# Fitting a minibinder to an Hpt domain-containing protein

The surface covered by this binder was a largely helical patch of an Hpt domain-containing protein, where nonpolar side chains lay among a few polar and acidic ones. The binder was a 76-residue miniprotein. All structures and binding outcomes described here came from computational prediction, and none was measured.

Target sequence: MRRLFARLLQRPRVSGQAQAPRGAAAHTATAHAQPRIEVGSTLHTMAELDPVAAAAFADAFAVEIEQSIATCALGDAATPQAKALEQIHALKNTISLTGSQPLLKACDQLRGDVGRHVPGDTLAHRFTAIATAAGLLVRHYRRMLPPDDTSPHV

Starting binder sequence: SSERREKLREILVKILRFSPKFPERPYRAFIEKFLESIDSEDFDEEEYIKKVDKFLTKLENKIGKEALEEYRELIQ

The starting binder could not be placed on the target with confidence. Each variant was made from, and compared with, the best design so far, called the working design.

## The first two helices and their connecting loop

R25Y+F34G reduced predicted binding. Both positions lay in the binder's second helix, where glycine could have weakened the fold, but neither design had a reliable placement from which to read contacts.

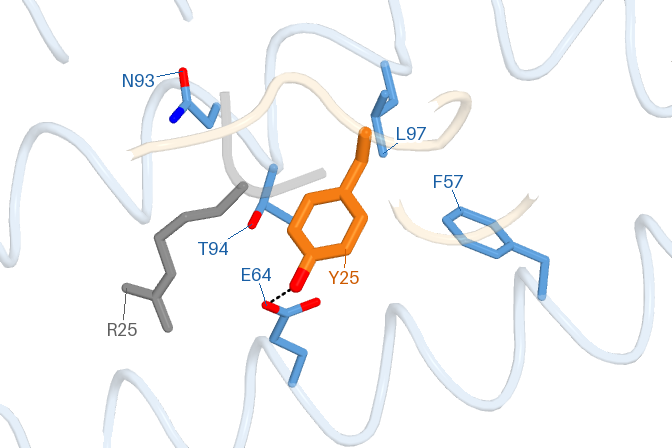
R25Y near target F57, E64 and L97, with the old binder overlaid on the new pose; close-ups show old side chains in gray, new ones in orange and target residues in blue. In every panel, a dashed line is a polar contact in that particular model; only those that persist from model to model count as bonds in the text.

I11L increased predicted affinity and became the working design. The complex now had a defined interface, although L11, in the first helix, made no lasting target contact. Leucine favors helices more than isoleucine does, so it may have acted through the binder's own fold.

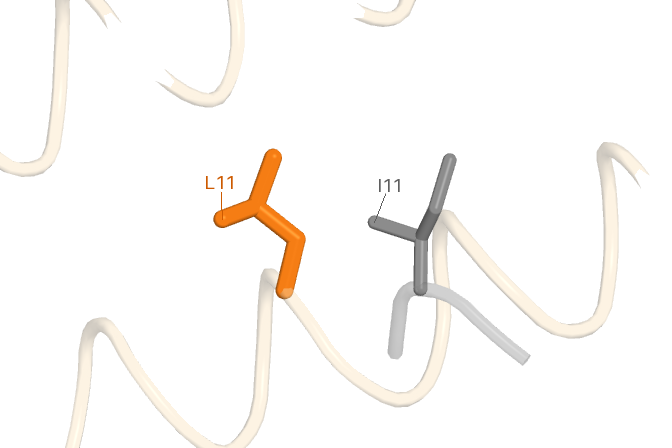
I11L, with no target residue close enough to draw.

K21D+R25H was predicted to destabilize the complex greatly. Binder K21 had occupied a loop without steady target contact, while R25 had grazed target A60, E64 and Q67. No dependable binding mode remained. Losing positive charge near the acidic target E64 may have contributed.

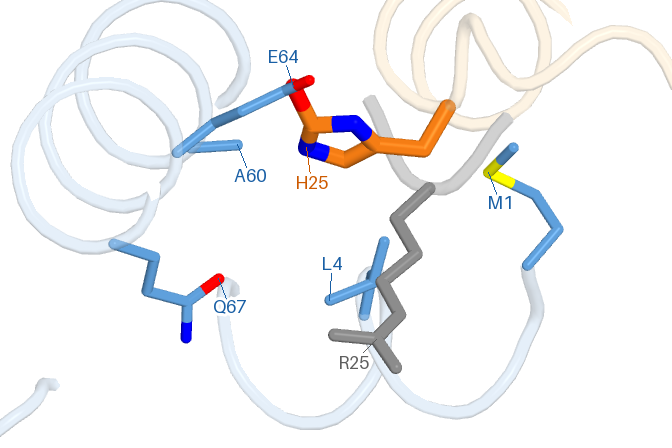
R25H with target A60, E64 and Q67.

## The face of the second helix

With A29L+K33N, predicted affinity fell sharply. Binder A29 had rested against target A56, and K33 against A53 and A56. The model could no longer place the binder reliably. Leucine may have crowded this close approach, while asparagine lacked lysine's long hydrocarbon stem.

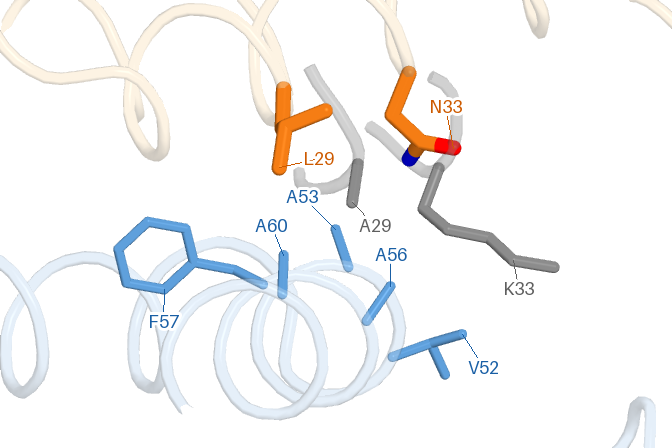
A29L+K33N with target V52, A53, A56 and F57.

K33Y alone also greatly reduced predicted binding and left the placement uncertain. A rigid ring apparently could not replace the flexible lysine lying across target A53 and A56.

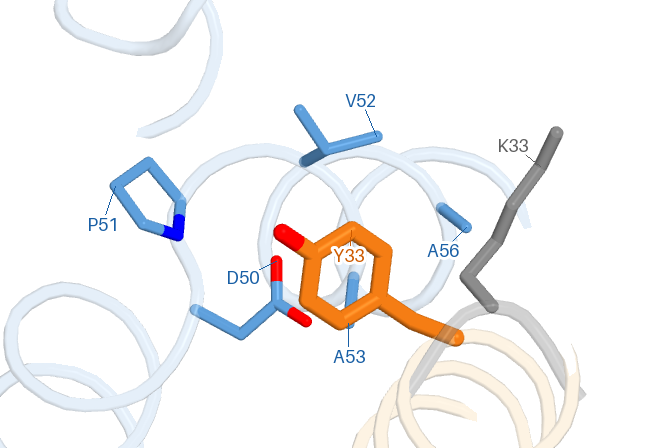
K33Y overlaid on the earlier pose, near target V52, A53 and A56.

P26W+F30L caused a large decrease in predicted affinity. Binder P26 had nestled against target F57, A60, F61 and E64, while F30 had spanned M46, L49, A53, A54 and F57. Enlarging the first side chain and shrinking the second plausibly spoiled this mostly hydrophobic fit, and no credible arrangement replaced it.

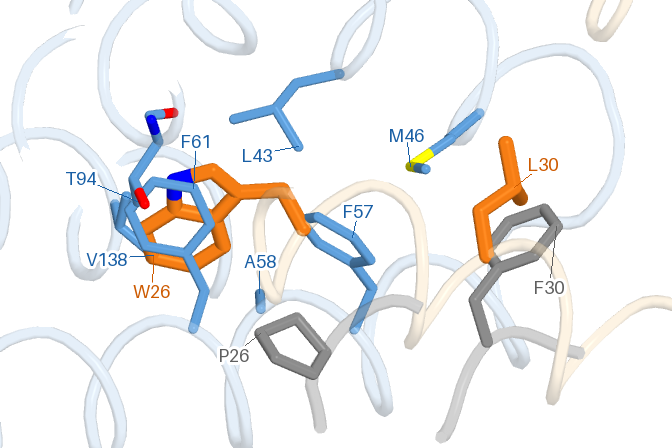
P26W+F30L overlaid on the earlier pose, near target M46, F57 and F61.

Predicted binding was much reduced by R25S+A29W, which also left the docking unresolved. Serine shortened the side chain that had reached target E64, and tryptophan added bulk opposite target A56. Crowding would fit both replacements of binder A29, although neither was tested alone.

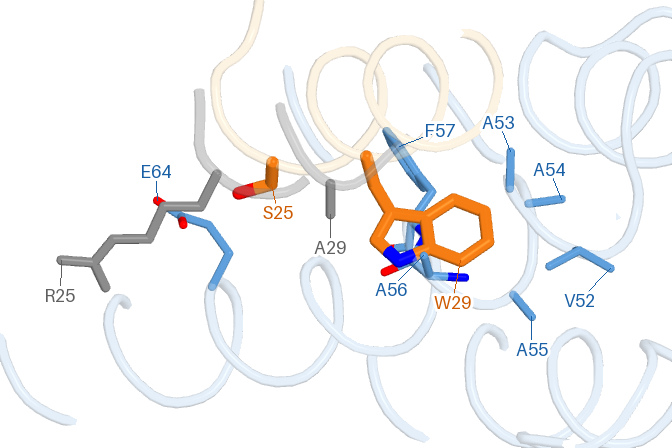
R25S+A29W overlaid on the earlier pose, near target A56, F57 and E64.

## The third helix and the connecting loop

F34D+K58P was predicted to destabilize the complex severely. Binder F34 had touched target L49 and D50, and K58, in the third helix, had hydrogen-bonded to the backbone of target G40. The variant had no trustworthy placement. Aspartate could have repelled target D50, and proline could have disrupted the helix.

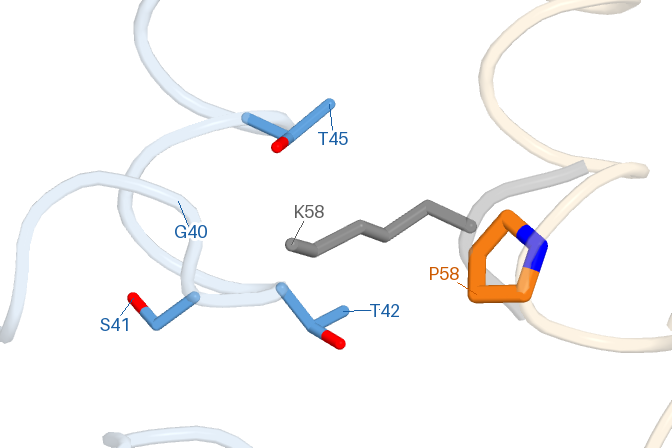
K58P overlaid on the earlier pose, near target G40, T42 and T45.

F22K decreased predicted affinity and left the binder's position in doubt. This loop phenylalanine had only brushed target N93, too little contact to explain the result. It may instead have supported the loop's shape.

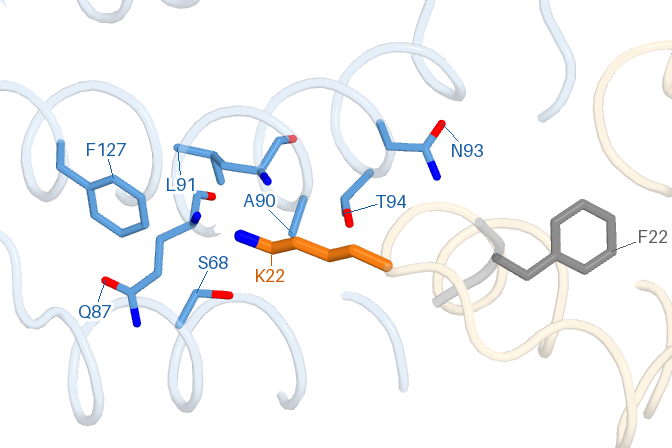
F22K overlaid on the earlier pose, near target A90, N93 and T94.

E24R+K58Y improved predicted binding, and both mutations entered the working design. Loop position 24 had no steady target contact before or after. Binder Y58 gave up the lysine's bond to target G40, but hydrogen-bonded to T42 and lay against T42, T45 and M46. Elsewhere, binder Y27 moved from target M46 to T42, and binder S37 lost a hydrogen bond to target D50. The ring's broader coverage offered a plausible explanation, though a contribution from R24 could not be excluded.

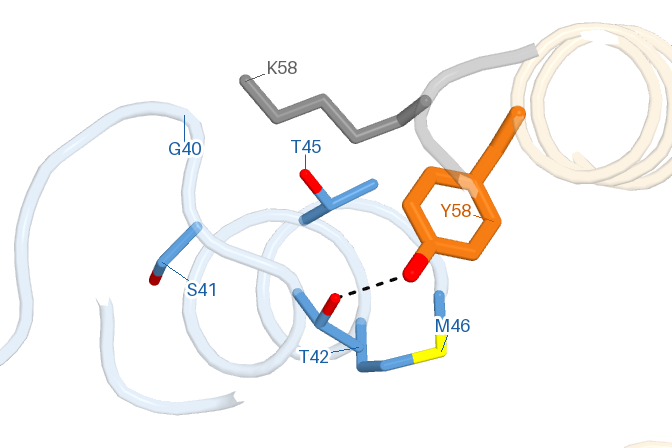
K58Y with target G40, T42, T45 and M46.

## The hydrophobic center and its rim

P26K greatly decreased predicted affinity. The lysine kept contact with target F57, A60 and F61, reached L97 and formed a salt bridge with E64. Meanwhile, binder Y27 left target T42 and L97 for M46. The salt bridge apparently did not compensate for replacing a compact, rigid residue with a long, charged one beside aromatic rings.

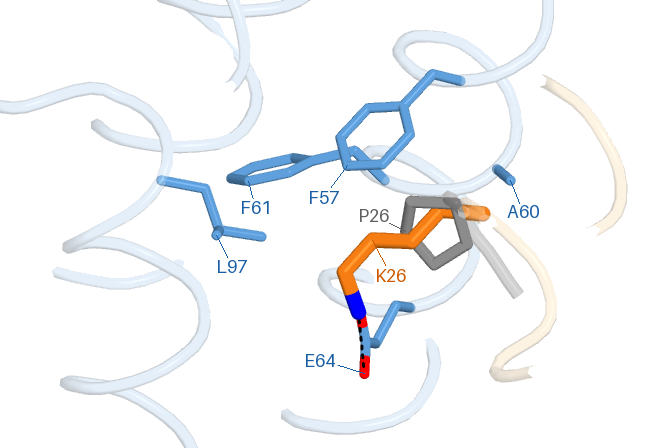
P26K with target F57, A60, F61, E64 and L97.

F34R+F55W was predicted to destabilize the complex. Binder R34 formed a salt bridge with target D50, which the phenylalanine had merely touched. In the third helix, however, F55 had leaned on target M46 and L49, whereas W55 only skimmed L49 and D50, and the binder shifted. The larger ring may have fitted poorly.

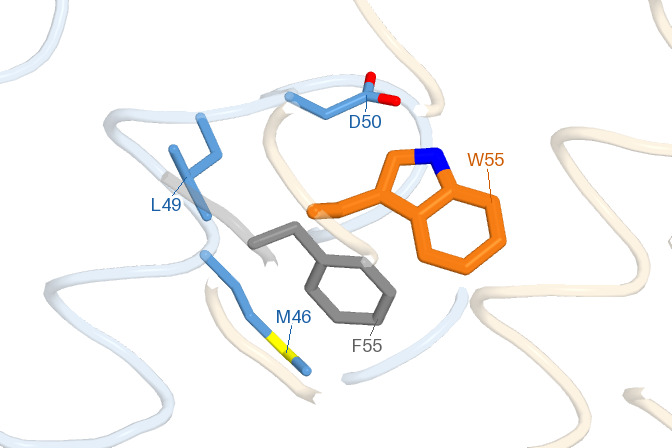
F55W with target M46, L49 and D50.

Predicted affinity dropped steeply with P26V+F30K, and the model lost its defined binding mode. Valine replaced the proline beside target F57 and F61, while lysine put a charge where binder F30 had covered target M46, L49 and F57. Burying that charge would probably have been costly.

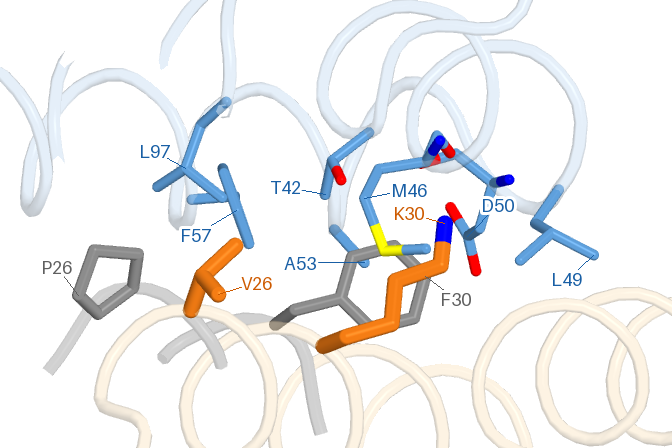
P26V+F30K overlaid on the earlier pose, near target M46, L49, A53 and F57.

K33L+Y58Q greatly reduced predicted binding and gave no reliable docking. Binder K33 had extended over target V52, A53 and A56, and Y58 over T42, T45 and M46. Leucine lacked lysine's reach and charge, and glutamine offered less nonpolar surface than tyrosine; either could have mattered.

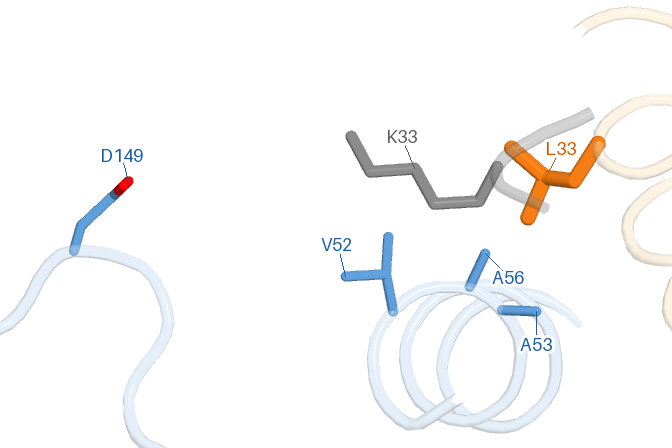
K33L with target V52, A53 and A56.

F55L+Y58I produced a large increase in predicted affinity, and both mutations were carried forward. Binder L55 lost contact with target M46 and only grazed L49. I58 retained target T45 and M46 but lost T42 and its hydrogen bond. In the second helix, binder Y27 regained target M46 and F34 regained L49. Smaller aliphatic side chains on the third helix may have let the second seat better, though neither mutation was isolated.

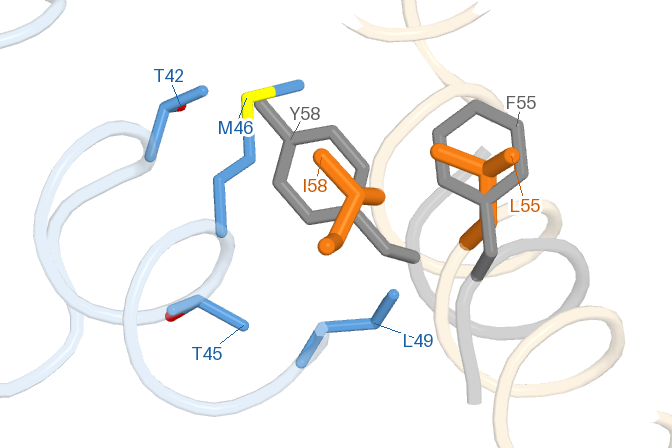
F55L+Y58I with target T42, T45, M46 and L49.

## Position 27 and the outlying positions

P20G+Y27F reduced predicted binding. Loop position 20 made no steady target contact in either form. Binder Y27 had lain against target M46 and F57, but F27 only brushed F57. The binder shifted, bringing its F22 onto target T42, M46 and F57 and parting its I58 from M46. A looser loop or the missing hydroxyl could have been responsible.

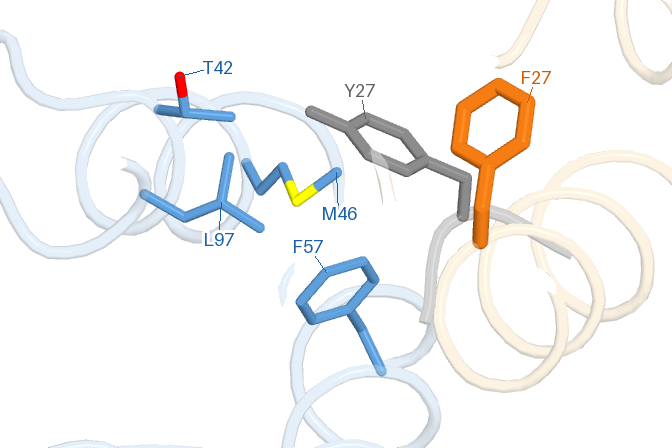
Y27F with target T42, M46, F57 and L97.

Predicted binding was essentially unchanged by E41K+N61D, which was not adopted. Neither loop position 41 nor third-helix position 61 engaged the target steadily, before or after. Binder K54 gained contact with target L49 as binder F34 lost it.

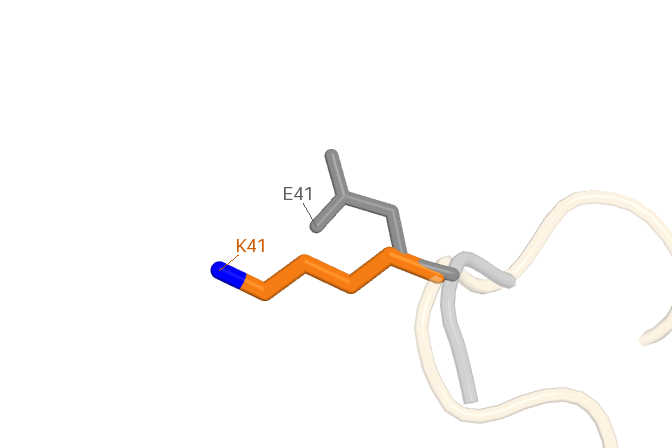
E41K, with no target residue within drawing range.

Y27F+E41K greatly decreased predicted affinity. Binder F27 kept target M46 and F57 and added L97, while K41 again had no steady contact. Binder R25, F34 and I58 lost target A60, L49 and M46, respectively, although other contacts formed. Because E41K had been tolerated alongside N61D, suspicion fell on Y27F, but the contacts revealed no specific role for the hydroxyl.

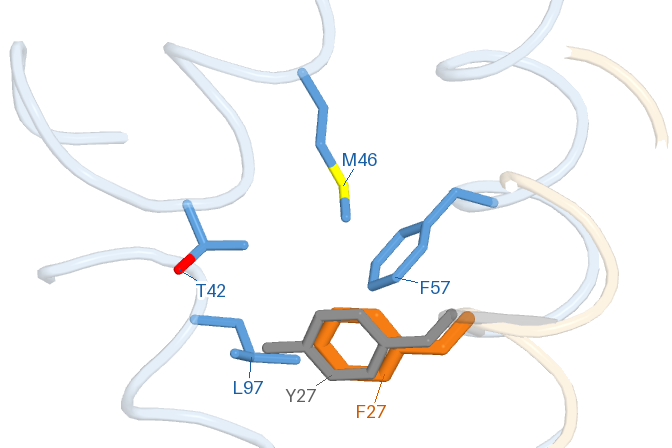
Y27F, from the variant with E41K, beside target M46, F57 and L97.

## What the target wanted from a binder

The best design carried I11L, E24R, F55L and K58I. Its interface was modelled with confidence, and its predicted binding was far better than that of the start.

Final binder sequence: SSERREKLRELLVKILRFSPKFPRRPYRAFIEKFLESIDSEDFDEEEYIKKVDKLLTILENKIGKEALEEYRELIQ

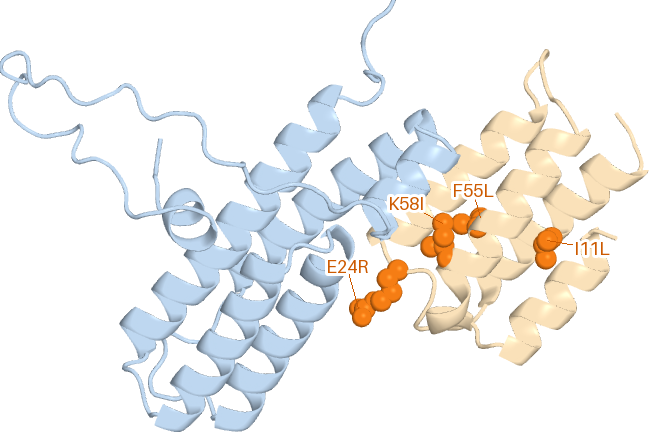
The final complex, with the target pale blue, the binder pale orange and side chains that differ from the start as orange spheres.

The predictions favored a second helix closely fitted to the target's nonpolar surface. At its center, the binder's aromatic F30 covered target M46, L49, A53, A54 and F57, with tyrosine preferred at 27 beside M46 and F57. Compact residues suited the close approaches: binder P26 against target F57 and A60, and A29 against A56. At the rim, binder R25 met target A60, the flexible K33 lay over V52 and A53, and F34 covered L49 and D50. Of these preferences, only those at 26 and 33 were tested by single mutations.

On the third helix, the predictions favored the aliphatic pair L55 and I58 over aromatic rings, with I58 against target T45 and M46 and binder K51 beside L49. Leucine at 11 and phenylalanine at 22 were also favored despite little or no target contact.

The changes to avoid, according to these predictions, were bulk at binder positions 26, 29 and 55, charge in the hydrophobic center, and replacement of Y27 or K33. Salt bridges to target D50 or E64 did not rescue variants that disturbed the surrounding fit.